# Shaping a nanobody against a heavy metal-binding protein

The target is a heavy metal-binding protein from Gemmatimonadota: MPRQRIHVQLDGLVAVHAVRAVWTALGAVPGVLSAEVTMQGAVLEVEGDLDRPALDAALDAAGVSVRSIRVEARVLPIL

The starting binder is a nanobody, numbered sequentially along its chain: QVQLQESGGGLVQAGGSLRLSCAAAGRTDSISDMGWFRQAPGKEREFVGTMDLRDGSTYYADSVKGRFIISRDNAKNTVYLQMNSLKPEDTAVYYCAAASGRGDSFRFSFYWGQGTQVTVSS

The predicted pose of the binder on its target:
């Protein structure tokens, strides 16, 4: 399965939000292999295509607003 | 960069027990929490439980509370999931999960392993 690197800009990720709630929310998104989260956003490694409605629902349930999403452009390997 | 490897999955009869293991490798010194998620067929991956590696405290989803126990072996960077009183609805791929914080808690990283299949037959 091809991997995608997805950049998500977030609002509302403040120290008061429990890290566990964000961890649980991202874990529910199909294909997420790893995530790096800062106060400004997240970078996700996803196997397959991002399920955008699932991501939006999961983060909304955690009290975090998605400001924007960017799928990182890939250079296909030369075979 | 943290790599997680699950083991111990298999087929077990309802009412039985099974113990899963997860070994962490790579940059393990910053891992603050380790735990487990699971994904049943046709469902989203859901939280099962975690352990805070600093003080050993544990947290569980309501569906497994009282039946599943997370423990650890600090010498081996390994956590375990002891699953007791298993039910057919516990059938799922079980994923080890880890969380790490960097520096003064401004950056967190979350990792999931490849998964191990647990099948509970009636």
């Amino acid at each position: 399965m091809p991997r995608q690197r997805i950049h998500v800009q977030l609002d509302g990720l403040v120290a008061v939000h429990a890290v566990r709630a964000v961890w649980t929310a991202l874990g529910a998104v199909p294909g997420v292999l790893s995530a790096e989260v800062t106060m400004q956003g997240a970078v996700l490694e996803v196997e397959g295509d991002l399920d955008r409605p699932a991501l939006d629902a999961a983060l909304d349930a955690a009290g975090v607003s998605v400001r924007s999403i960017r799928v990182e452009a890939r250079v296909l390997p030369i075979l | 960069q943290v790599q997680l490897q699950e083991s111990g999955g298999g087929l077990v009869q309802a009412g039985g027990s099974l113990r899963l293991s997860c070994a962490a490798a790579g940059r393990t010194d910053s891992i603050s929490d380790m735990g487990w998620f699971r994904q049943a067929p046709g469902k989203e991956r859901e939280f099962v439980g975690t352990m805070d590696l600093r003080d050993g405290s544990t947290y569980y989803a309501d569906s497994v509370k009282g039946r599943f126990i997370i423990s650890r072996d600090n010498a081996k960077n390994t956590v375990y999931l002891q699953m007791n009183s298993l039910k057919p609805e516990d059938t799922a791929v079980y994923y080890c999960a880890a969380a790490s914080g960097r520096g003064d808690s401004f950056r967190f990283s979350f990792y999931w392993g490849q998964g191990t299949q647990v099948t509970v037959s009636s």

All structures and binding outcomes here are computed predictions, not measurements.

## CDR3 along the target's strand

The binder's Ser109, in the CDR3 loop, only grazes the target's Ala35 and Glu36. What verdict would you give S109D? Unfavourable: predicted binding falls sharply, and no reliable pose emerges. A likely reason is repulsion between the new aspartate and the target's negatively charged Glu36.

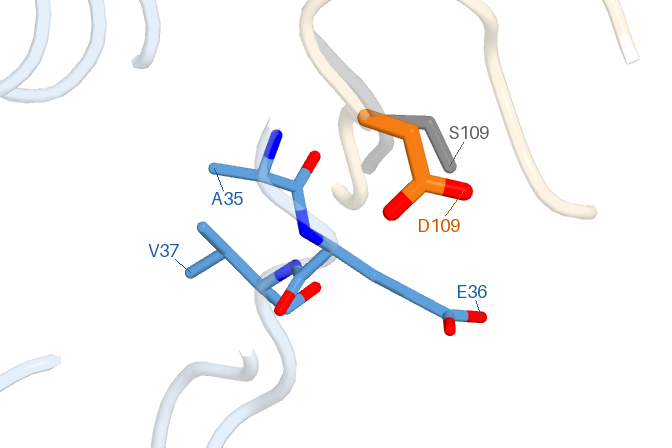
S109D laid onto the earlier pose, with the old side chain gray, the new one orange, and target Ala35, Glu36 and Val37 blue. The close-ups each come from a single predicted structure, whose polar contacts are dashed; the text counts only contacts that most of the models share.

The binder's Phe106 rests against target Met39, while its Ser109 lies beside target Glu36. Would you expect F106W with S109R to help it engage? No, the pair is predicted to hinder engagement badly. With no dependable pose and two side chains enlarged at once, neither replacement can take the blame alone.

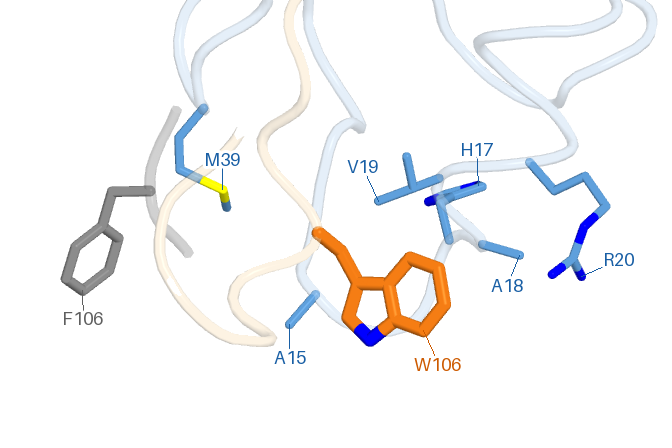
F106W on the earlier pose, near target Val19, Arg20 and Met39.

The binder's Phe110 nestles among target Val19, Val22, Trp23, Leu26, Ala35 and Val37, and forms a backbone hydrogen bond with that alanine. Would F110W compromise the hold? Yes, severely, according to the prediction. The binder has no clear placement, perhaps because tryptophan is too large for this pocket between helix and strand.

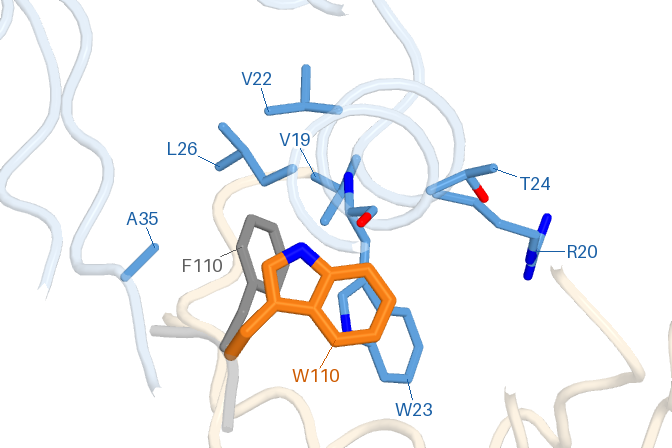
F110W on the earlier pose, among target Val19, Val22, Trp23 and Leu26.

The binder's Phe108 touches target Val19 and pairs its backbone with target Val37, while its Ser109 makes only slight contact. How would you judge F108Y with S109R? Neutral: predicted binding is about flat, so the start remains the running best. Tyr108 keeps both contacts, and Arg109 adds a salt bridge to target Glu36. That bridge may gain little because both charges must give up some surrounding water.

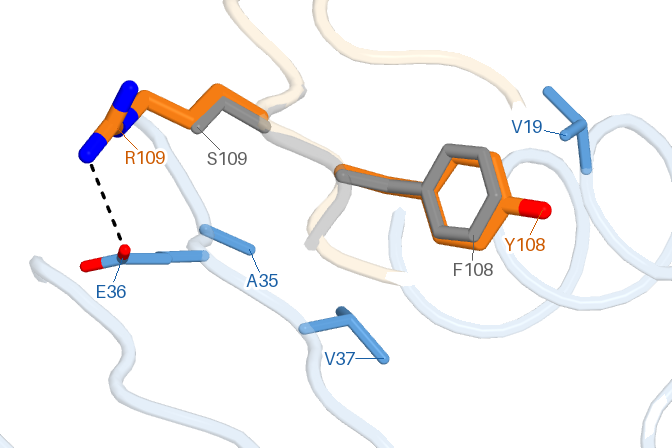
F108Y and S109R beside target Val19, Glu36 and Val37.

Would you expect F108D, which removes the binder's ring from target Val19, to help engagement? No, it should hinder it greatly, and the model finds no convincing pose. Aspartate could in principle keep the backbone bond, so the trouble is probably a charge replacing a hydrophobic contact.

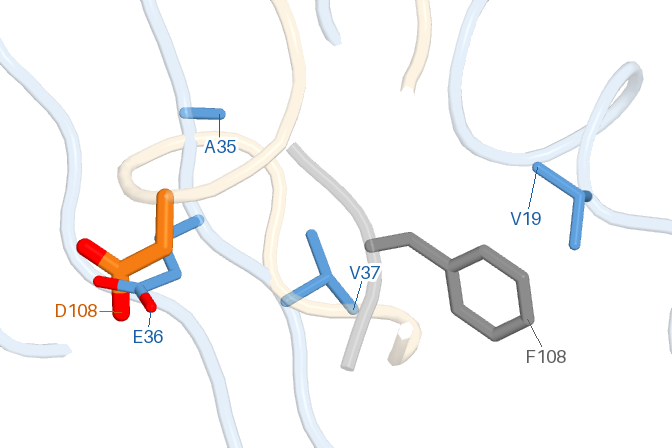
F108D on the earlier pose, near target Val19, Glu36 and Val37.

The binder's Ala98 brushes target Trp23, and its Phe106 and Phe108 meet target Met39 and Val19, respectively. Would A98V, F106W and F108Y together compromise the hold? Unlikely: the modelled hold tightens, and this design becomes the running best.

Trp106 spreads across target Val16, Val19, Val37, Thr38 and Met39. Val98 and Tyr108 make the same contacts as their predecessors, while the binder's Phe110 loses its packing against target Ala35. The broader tryptophan surface may contribute, but the gain belongs to the trio.

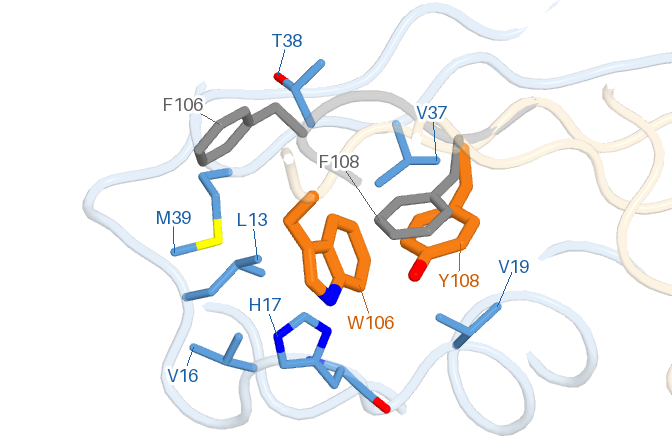
F106W and F108Y with target Val16, Val19, Val37, Thr38 and Met39.

The binder's Phe110 still fills the pocket around target Val22, Trp23 and Leu26. What is your verdict on F110Y? Unfavourable: computed binding drops steeply, leaving no trustworthy pose. Tyrosine adds just a hydroxyl, but the pocket probably offers it neither room nor a hydrogen-bonding partner.

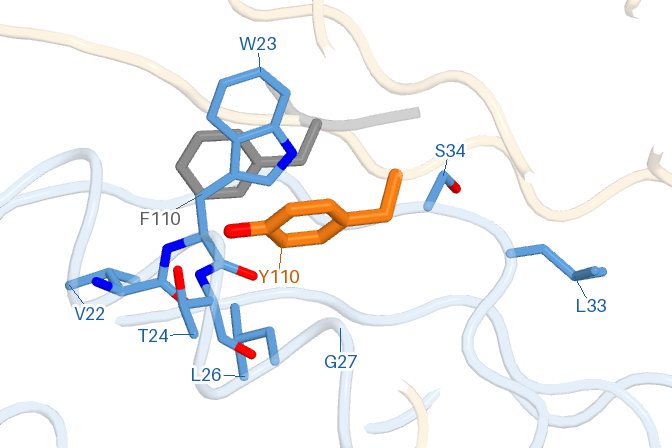
F110Y on the earlier pose, near target Val22, Trp23 and Leu26.

## The target's helix and neighbouring loops

The binder's Ser32, in CDR1, has no lasting contact, and its Ala99 sits against target Trp23. Would you expect S32I with A99L to help? Yes, predicted engagement improves, and both join the running best.

Leu99 reaches target Val19 as well as Trp23, while Ile32 skims target Arg20. That arginine leaves the binder's Thr50 and Tyr59 for a salt bridge with its Asp52, though it also nears the binder's like-charged Arg54. Fuller coverage of the helix and the new bridge could both contribute.

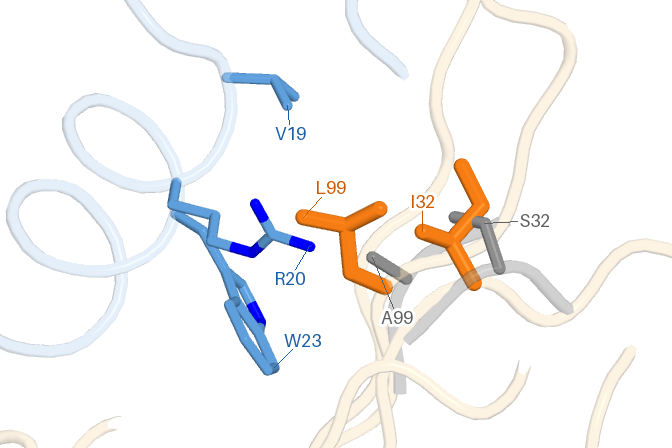
A99L and S32I with target Val19, Arg20 and Trp23.

The binder's Leu99 now covers target Val19 and Trp23, and its Trp106 meets target Leu13, Val37, Thr38 and Met39. Would L99N with W106F loosen the hold? Unlikely: the predicted hold stays about the same, and neither is carried forward. Asn99 keeps only target Trp23, and Phe106 touches target Val16 and Met39. New contacts, from binder Tyr59 to target Arg20 and from binder Val98 to target Trp23, may offset the lost packing.

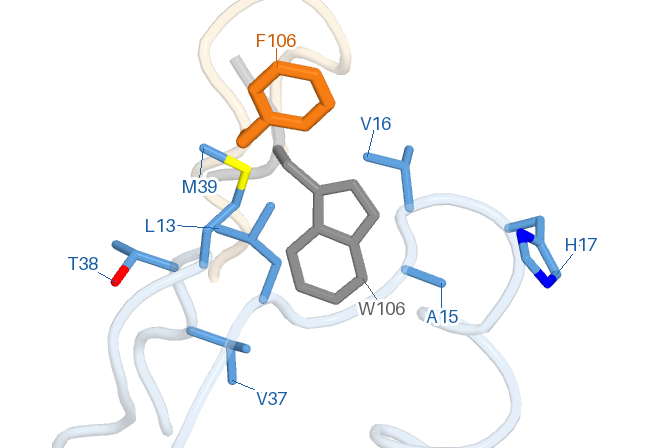
W106F near target Leu13, Val16 and Met39.

## Around the target's Glu36 and Val37

The binder's Arg107 forms a salt bridge with target Glu36 and leans on target Thr38. What verdict would you give R107G? Favourable: predicted binding goes up, making this the running best.

Gly107 hardly reaches target Val37, but the binder's Arg102 takes over both former contacts, and its Val98 backbone hydrogen-bonds to target Trp23. Glycine's flexibility may let the loop settle better while another arginine supplies the charge.

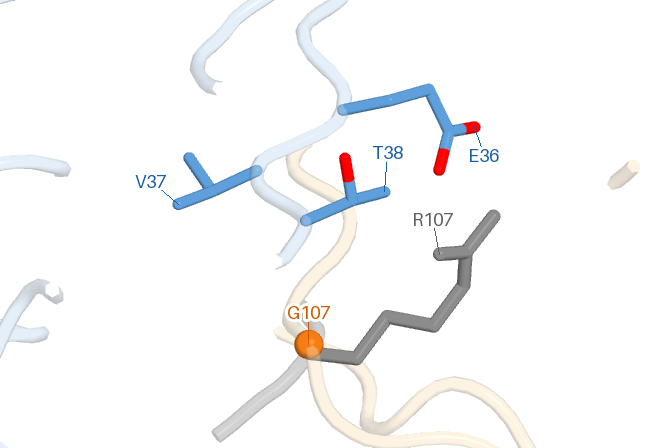
R107G beside target Glu36, Val37 and Thr38.

The binder's Gly35 grazes target Trp23, its Arg102 meets target Glu36 and Thr38, and its Ser109 now hydrogen-bonds to the same glutamate. Would you expect G35S, R102Q and S109H to help? No, engagement is expected to suffer heavily, with no reliable pose. Losing partners for the glutamate could explain it, as could crowding beside the tryptophan.

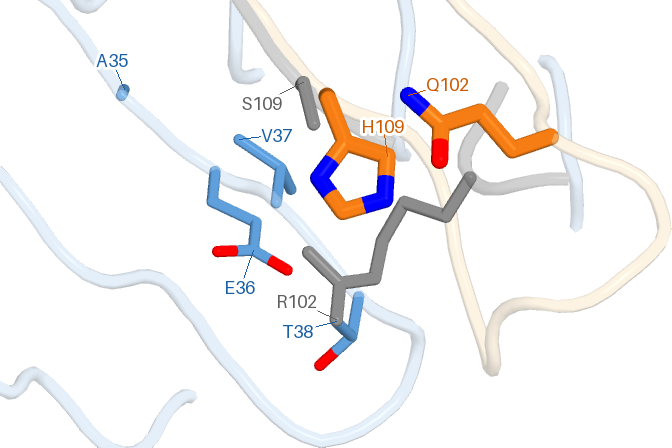
S109H and R102Q near target Glu36 and Thr38.

The binder's Tyr108 lies on target Val19 and shares a backbone hydrogen bond with target Val37. Would Y108R compromise the hold? Yes, the modelled hold weakens drastically, and placement becomes uncertain. Both negative and positive charges have now fared poorly here, suggesting that this patch prefers an uncharged ring.

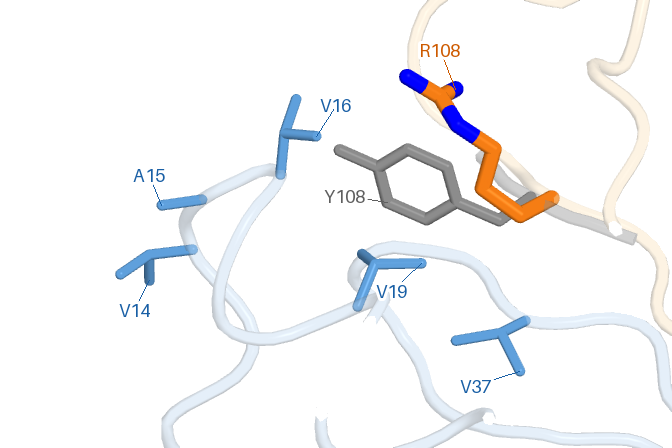
Y108R near target Val16, Val19 and Val37.

The binder's Val98 bonds through its backbone to target Trp23, and its Tyr108 covers target Val19. How would you judge restoring the starting residues with V98A and Y108F? Unfavourable: predicted binding goes down a long way.

Ala98 loses that bond, and the binder's Ser109 loses its bond to target Glu36, although Phe108 keeps the old contacts and adds target Val16. These shifts hardly explain so large a drop. Since F106W also fared badly in an earlier design lacking Val98 and Tyr108, the binder's Trp106 may depend on one or both.

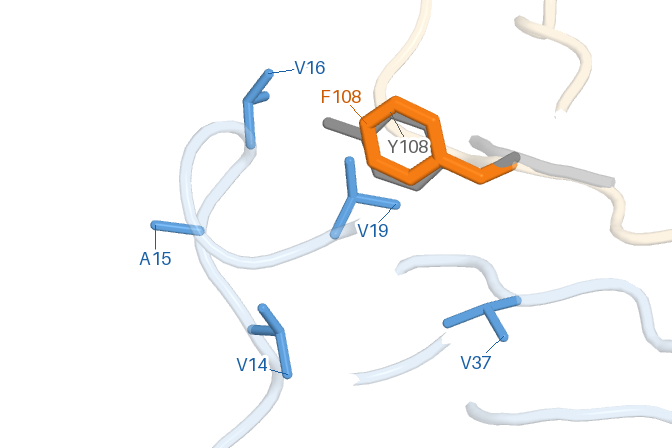
Y108F with target Val16, Val19 and Val37.

## On either side of the target's Trp23

The binder's Val98 bonds to target Trp23, its Phe110 fills the adjoining pocket, and its Tyr111 touches target Ser34 and hydrogen-bonds to target Glu36. Should V98D, F110S and Y111W help engagement? No, they are predicted to hinder it severely, and no clear pose remains. Emptying the pocket is a plausible cause, though the other replacements may share responsibility.

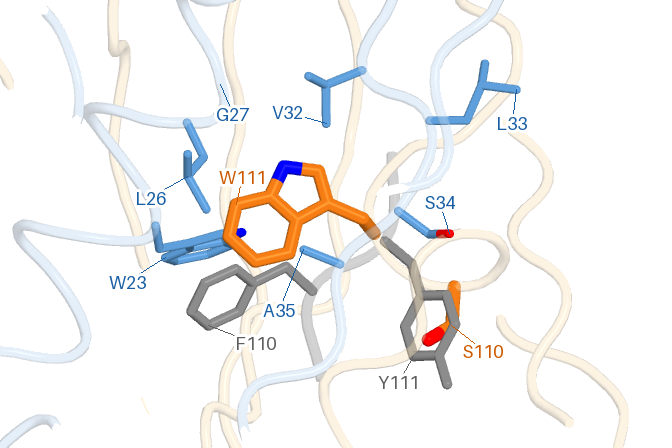
F110S and Y111W on the earlier pose, near target Trp23, Leu26 and Ser34.

In CDR1, the binder's Asp33 forms a salt bridge with target Arg20 and presses against target Trp23. Would D33G compromise the hold? Yes, the predicted hold is plainly weaker. Gly33 scarcely touches the tryptophan, and the binder also loses the salt bridge from Asp52 and the backbone bond from Val98. Asp33 therefore seems to organise contacts beyond its own.

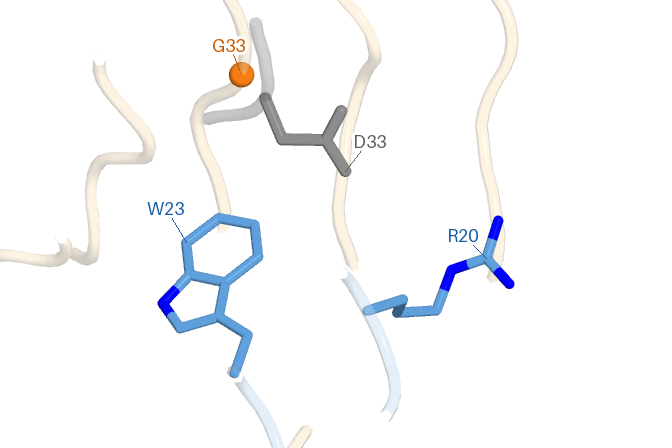
D33G beside target Arg20 and Trp23.

The binder's Phe110 spans the gap from the target's helix to its Ala35 and Val37. What verdict would you give F110T? Unfavourable: computed binding plunges, without a credible pose. Threonine is probably too small and polar, which, alongside the tryptophan and tyrosine results, suggests a pocket closely matched to phenylalanine.

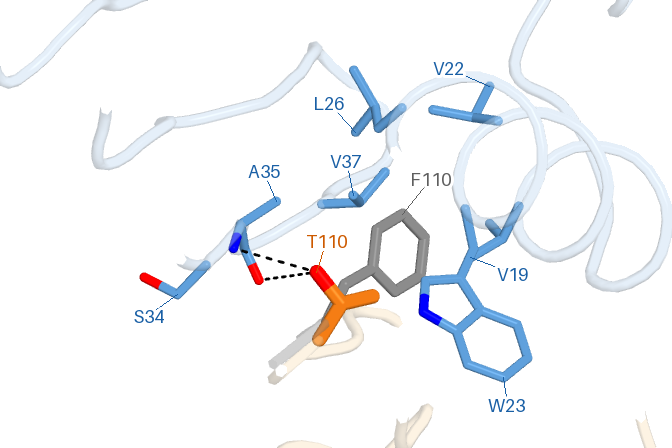
F110T among target Val19, Val22, Trp23, Leu26, Ala35 and Val37.

## The whole interface

The best design overall carries S32I, A98V, A99L, F106W, R107G and F108Y. Its interface is modelled with confidence, and it is predicted to bind far better than the start.

Its sequence is: QVQLQESGGGLVQAGGSLRLSCAAAGRTDSIIDMGWFRQAPGKEREFVGTMDLRDGSTYYADSVKGRFIISRDNAKNTVYLQMNSLKPEDTAVYYCAVLSGRGDSWGYSFYWGQGTQVTVSS

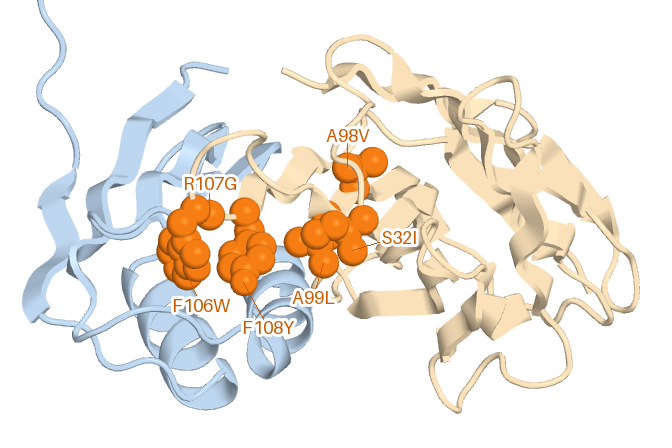
The final complex, with the target pale blue, the binder pale orange, and side chains that differ from the start as orange spheres.

The predictions favour a binder that pairs backbones with the target's strand through positions 108, 110 and 112 while covering the hydrophobic face of its helix. On the binder, they favour phenylalanine at 110 and an uncharged aromatic at 108, with Tyr108 doing well alongside Val98 and Trp106. Binder positions 99 and 106 appear to allow some variation. The framework's Phe37 and Trp112 also cover target Trp23, though neither is varied here.

Around that core, the predictions favour acidic binder residues at 33 and 52 facing target Arg20, and a flexible Gly107 with Arg102 facing target Glu36. They argue against resizing the binder's Phe110 or making it polar, putting a charge at 108, placing an acid at 109, or removing the side chain of Asp33.